# Minibinder mutations at a helix and loop surface of a Mycolicibacterium EVE domain protein

The surface covered by the binder consisted of two helical segments and a loop on an EVE domain-containing protein from Mycolicibacterium. It was largely nonpolar, with some acidic side chains. All structures and binding outcomes described here were computed, and none was measured.

Target sequence: MRIDLDTLGAWVIKCNPAVTELAPMVATGRANSSWCVAENYRTRLMAPGQQVVFWVSAHRQQGIWGAGTVTAAPAPVDGALRVGVCLPLLSRPVTAAELKVVPGLAGIEPLRAPQQSNPSWLHAGEWDLVAPLLSAAR

Starting binder, 71 residues: NEDELDFDPDNPNMSPLELQQALGEKLVASGEMSREDAELQFKIFKGVLGEEDQKKWIRAAVQDAREKRRQ

Initially, binder helix 2 placed Asp37, Leu40 and Gln41 against target Val101, and Ile44 against target Glu98. Binder Val48, in the following loop, met target Leu133. In helix 3, Trp57 covered target Val102 and Pro103, and Ala61 also touched Pro103. Each step mutated the best design so far, called the parent, and was compared with it. All mutations were in the binder.

## Around target Val101 and the helical segments

Step 1. With Gln41Arg + Asp64Glu, the modelled complex seemed far more tightly bound. Arg41 kept the glutamine's hydrogen bond to the backbone of target Val101 and its packing on that residue, and also reached Pro103. In helix 3, Asp64 had lacked a steady contact, whereas Glu64 grazed target Pro103 and Gly104. Longer side chains may have helped at either position, but their contributions were not separated. This variant became the parent.

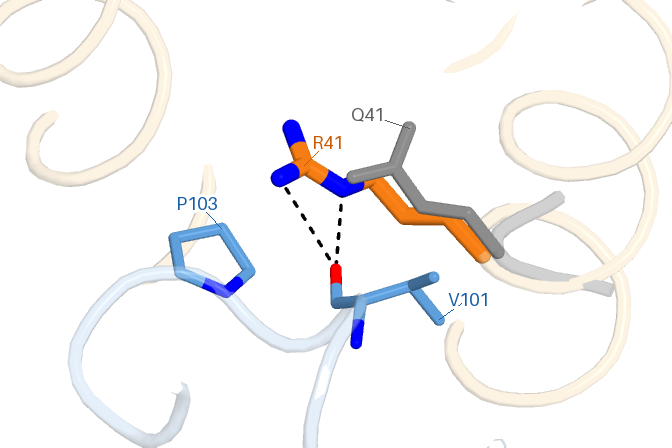
Gln41Arg beside target Val101 and Pro103, with the old side chain gray, the new one orange and target residues blue. Only one of the repeated predictions is pictured each time, with dashes for its possible hydrogen bonds; the text counts only contacts that most of the models share.

Step 2. After Asp37Met + Arg41Phe, predicted affinity fell sharply. Both parent residues had rested on target Val101, and the variant could not be placed reliably on the target. Phenylalanine cannot donate arginine's side-chain hydrogen bond, a plausible cost, although Met37 may also have contributed. The parent was retained.

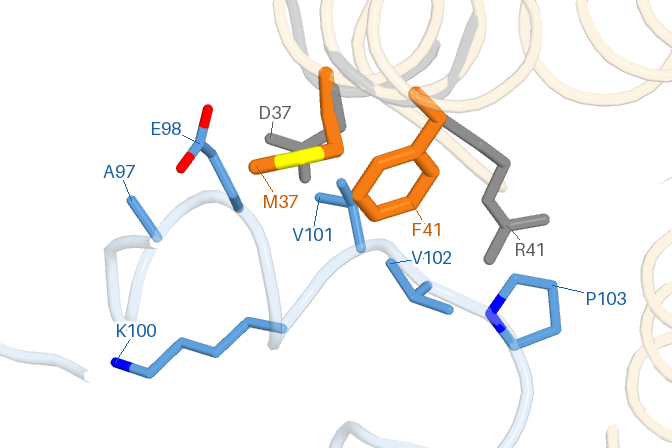
Asp37Met + Arg41Phe laid onto the parent's pose, near target Glu98, Val101 and Pro103.

Step 3. Asp37Asn + Val48Glu, when placed in the parent, shifted predicted binding very unfavorably. Binder Asp37 had touched target Val101, and Val48 by then lay against Ala136. The variant's position was uncertain. A carboxylate beside a nonpolar helix face could have been costly, but the loss of charge at position 37 was not tested separately. Neither mutation was kept.

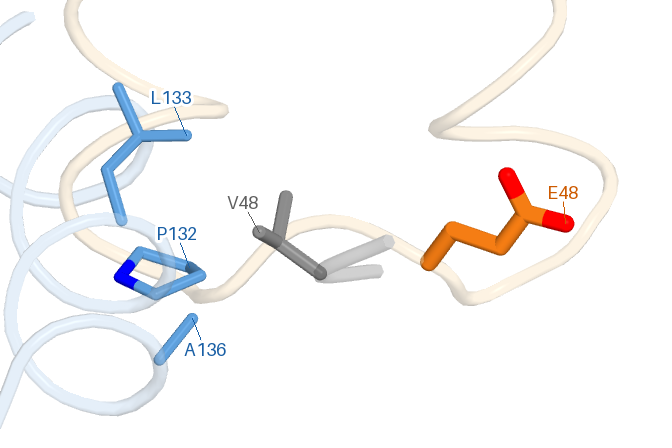
Val48Glu laid onto the parent's pose, near target Pro132, Leu133 and Ala136.

Step 4. With Leu40Phe, the complex was predicted to be much more loosely bound. Leu40 had fitted against target Glu98 and Val101, while the variant had no dependable binding geometry. Both side chains are hydrophobic, so the size or rigidity of the ring was the likely difficulty. Leucine stayed.

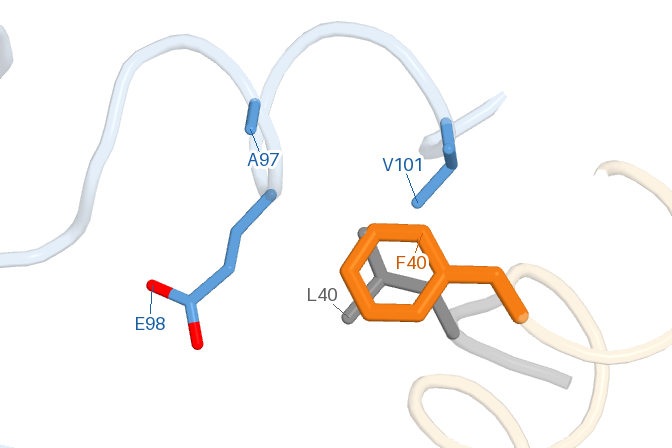
Leu40Phe with target Ala97, Glu98 and Val101.

## Helix 3 against the target loop and Leu129

Step 5. Following Lys56Arg, affinity was predicted to increase. Lys56 had made no persistent contact, but Arg56 lay against target Asp128 and Leu129. Binder Ala60 also gained contacts with target Pro103 and Leu129. Arginine's longer reach and flat guanidinium group probably helped this helix settle, and its charge suited the nearby aspartate, although no salt bridge was seen. Arg56 was carried forward.

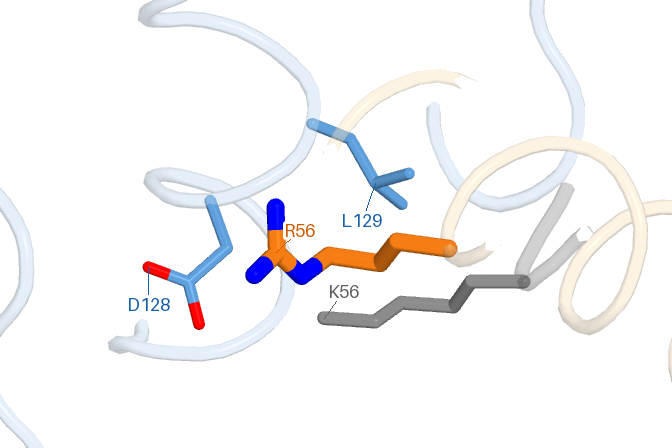
Lys56Arg with target Asp128 and Leu129.

Step 6. Introducing Glu64Arg strongly weakened predicted binding. In this parent, Glu64 packed on target Pro103 and hydrogen-bonded to the backbone of Gly104. No reliable arrangement emerged with arginine, which presumably could not replace a carboxylate as the acceptor for a backbone NH. Glu64 was kept.

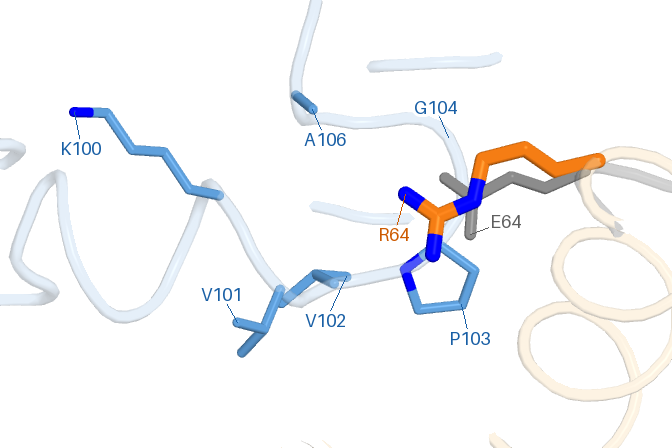
Glu64Arg laid onto the parent's pose, near target Pro103 and Gly104.

Step 7. With Arg56Glu + Ala60His, the modelled complex seemed far looser. Glu56 lost arginine's contacts with target Asp128 and Leu129, and His60 touched Leu129 but no longer Pro103. Binder Glu64 also lost its packing on Pro103, although Leu40 gained contact with target Glu98. Repulsion from Asp128, crowding by histidine or both may have displaced helix 3. The pair was discarded.

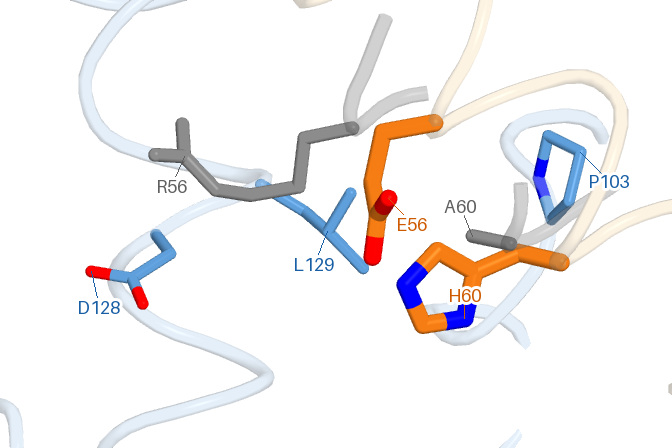
Arg56Glu + Ala60His with target Pro103, Asp128 and Leu129.

Step 8. After Ala60Pro, a large drop in affinity was expected. Ala60 had nestled against target Pro103 and Leu129, and the variant's placement was unresolved. Proline lacks the backbone NH needed within a helix and may have distorted helix 3. Alanine remained.

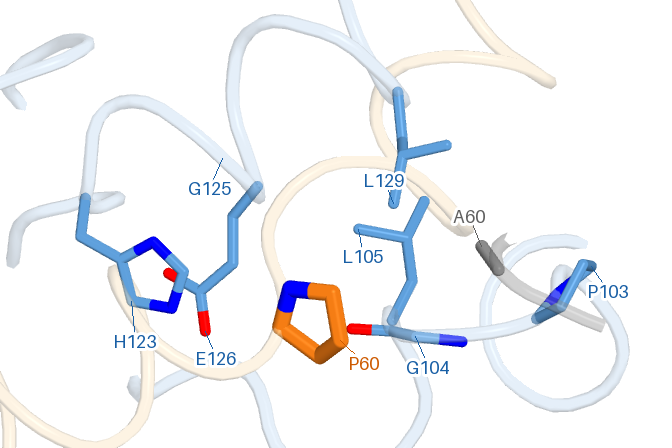
Ala60Pro laid onto the parent's pose, near target Pro103 and Leu129.

## Helix 2 along target Glu98 and Val101

Step 9. Gly47His shifted predicted binding unfavorably. Gly47, at the end of helix 2, had only brushed target Ala136, and histidine found no stable partner. Binder Val48 gained contact with target Leu133, but Ile44 left Val102 and Arg56 left Asp128 and Leu129. These scattered changes suggested a shift of the whole binder, perhaps because the helix end favored glycine's flexibility. The parent was unchanged.

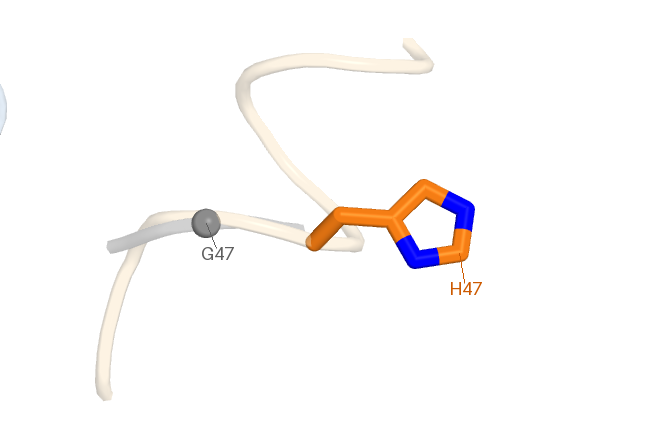
Gly47His, with no target residue close enough to be drawn.

Step 10. With Ile44Gln, the complex was computed to be far less tightly bound. Ile44 had packed on target Glu98 and Val102, and the glutamine variant had no well-defined pose. A polar amide was probably a poor substitute in these largely nonpolar surroundings. The mutation was dropped.

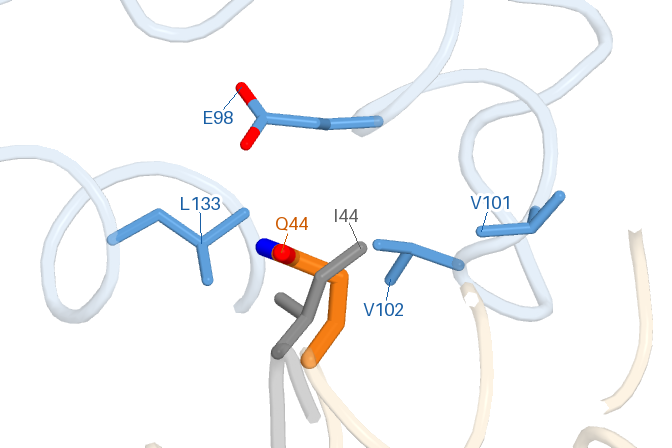
Ile44Gln with target Glu98, Val101, Val102 and Leu133.

Step 11. Following Leu40Val + Arg41Met, predicted affinity decreased greatly. Val40 touched target Glu98 as well as Val101. Met41 still packed on Val101 but lacked arginine's backbone hydrogen bond and Pro103 contact. Farther away, binder Asp53 left target Pro132, and Arg56 left Asp128 and Leu129. The missing hydrogen bond was a plausible cause, as in step 2, but neither step isolated it. The parent was retained.

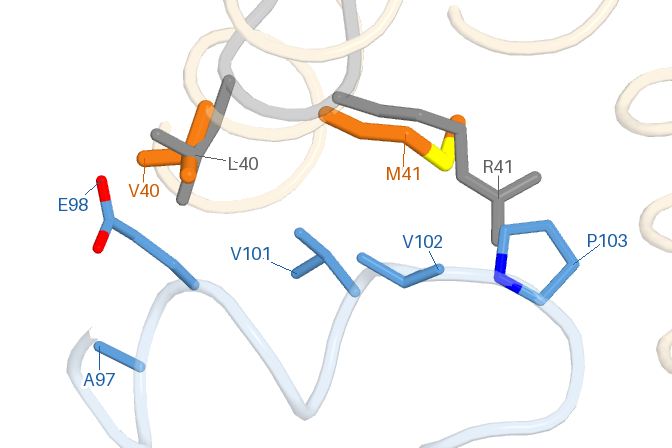
Leu40Val + Arg41Met with target Glu98, Val101 and Pro103.

Step 12. Ile44Leu, placed in the parent, shifted predicted binding favorably. Leucine stayed on target Glu98 and gave up Val102, while binder Val48 gained contact with target Pro132. This exchange did not clearly explain the gain, though leucine preserves hydrophobicity and generally suits helices better than isoleucine. The variant became the parent.

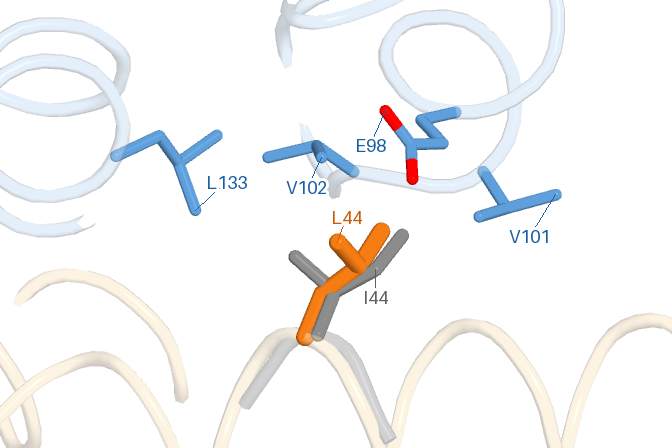
Ile44Leu with target Glu98, Val101, Val102 and Leu133.

## Target Pro103 and its neighbors

Step 13. With Trp57Lys, the modelled complex seemed much more loosely bound. Trp57 had spanned target Val102, Pro103 and Leu133, and the variant could not be positioned with confidence. A narrow, charged chain probably could not cover the nonpolar patch as the broad indole had. Tryptophan stayed.

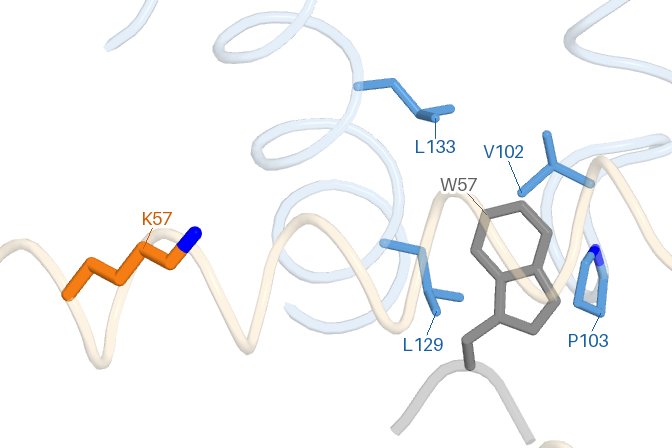
Trp57Lys laid onto the parent's pose, near target Val102, Pro103, Leu129 and Leu133.

Step 14. After Glu64Met, affinity was predicted to fall steeply. Glu64 had engaged target Pro103 and the Gly104 backbone, and no trustworthy pose was obtained with methionine. Because methionine has similar reach but accepts hydrogen bonds poorly, the carboxylate appeared to matter. The parent was kept.

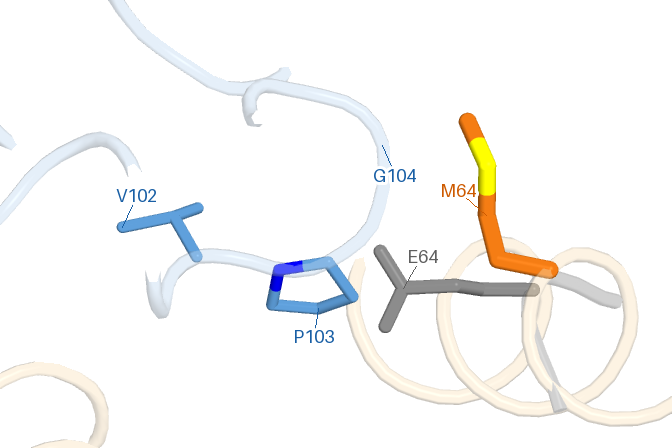
Glu64Met laid onto the parent's pose, near target Val102, Pro103 and Gly104.

Step 15. Arg56Leu + Glu64Val shifted computed binding very unfavorably. Leu56 preserved the packing on target Asp128 and Leu129, without the positive charge. Val64 still touched Pro103 but lost the Gly104 hydrogen bond, and binder Ala60 left target Leu129. The result agreed with steps 6 and 14, although either mutation could have contributed. Both were discarded.

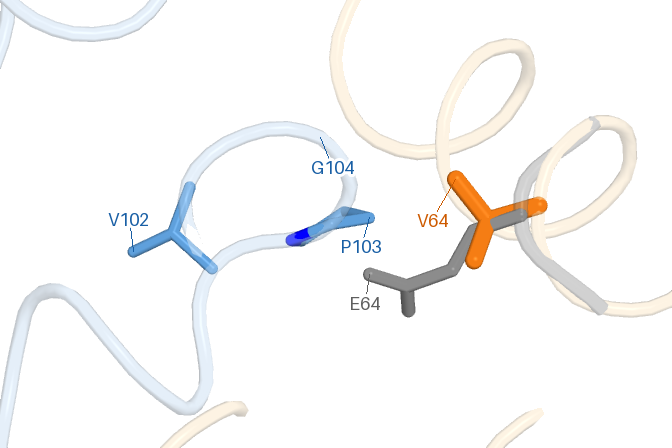
Glu64Val with target Val102, Pro103 and Gly104.

Step 16. With Leu44Lys, the complex was predicted to be far more loosely bound. Lys44 kept leucine's packing on target Glu98, formed a salt bridge with it and reached Val101. However, binder Asp37 lost contact with target Val101, and Val48 with Pro132. The salt bridge apparently did not repay the cost of putting a charge in a position suited to hydrocarbon. Leu44 remained.

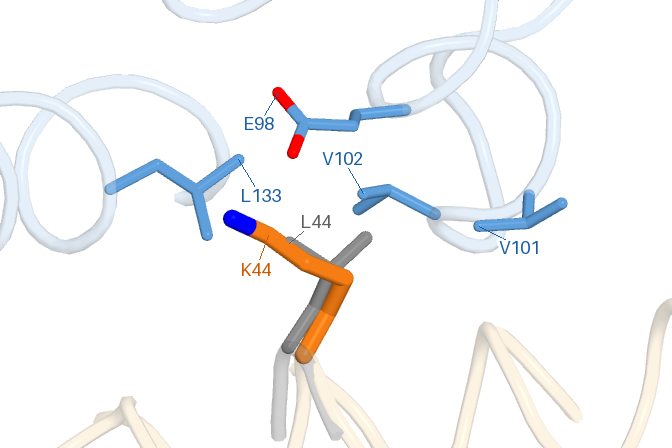
Leu44Lys with target Glu98, Val101, Val102 and Leu133.

## The interface as a whole

The best design came from step 12 and carried Gln41Arg + Ile44Leu + Lys56Arg + Asp64Glu. It had a confidently modelled interface and was predicted to bind far better than the starting binder.

Final binder: NEDELDFDPDNPNMSPLELQQALGEKLVASGEMSREDAELRFKLFKGVLGEEDQKRWIRAAVQEAREKRRQ

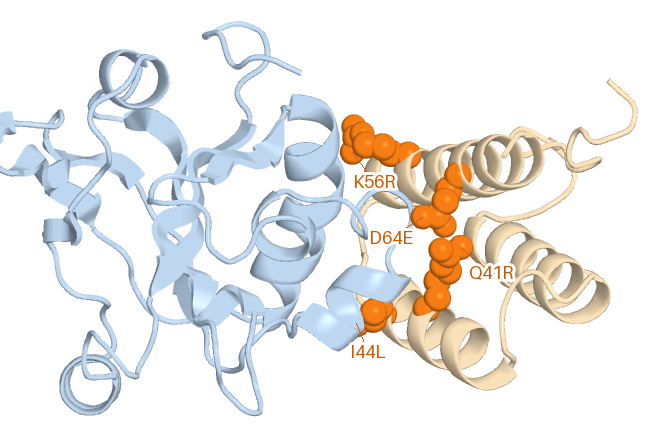
The final complex, with the target pale blue, the binder pale orange and side chains differing from the start shown as orange spheres.

The predictions favored nonpolar packing flanked by hydrogen bonds to the target backbone. Binder Trp57 supplied a broad aromatic face for target Val102, Pro103 and Leu133, while leucines at 40 and 44 covered Glu98 and Val101. Arg41 bonded to the backbone of Val101, Glu64 to that of Gly104, and Arg56 reached Asp128 and Leu129. Small Ala60 sat against Pro103 and Leu129.

The predictions disfavored an aromatic ring at binder position 40, polar or charged residues at 44, histidine at 47, lysine at 57, proline at 60, and arginine or methionine at 64. Evidence against hydrophobic replacements at 41, acids at 48 and 56, and histidine at 60 came only from paired mutations and was less certain.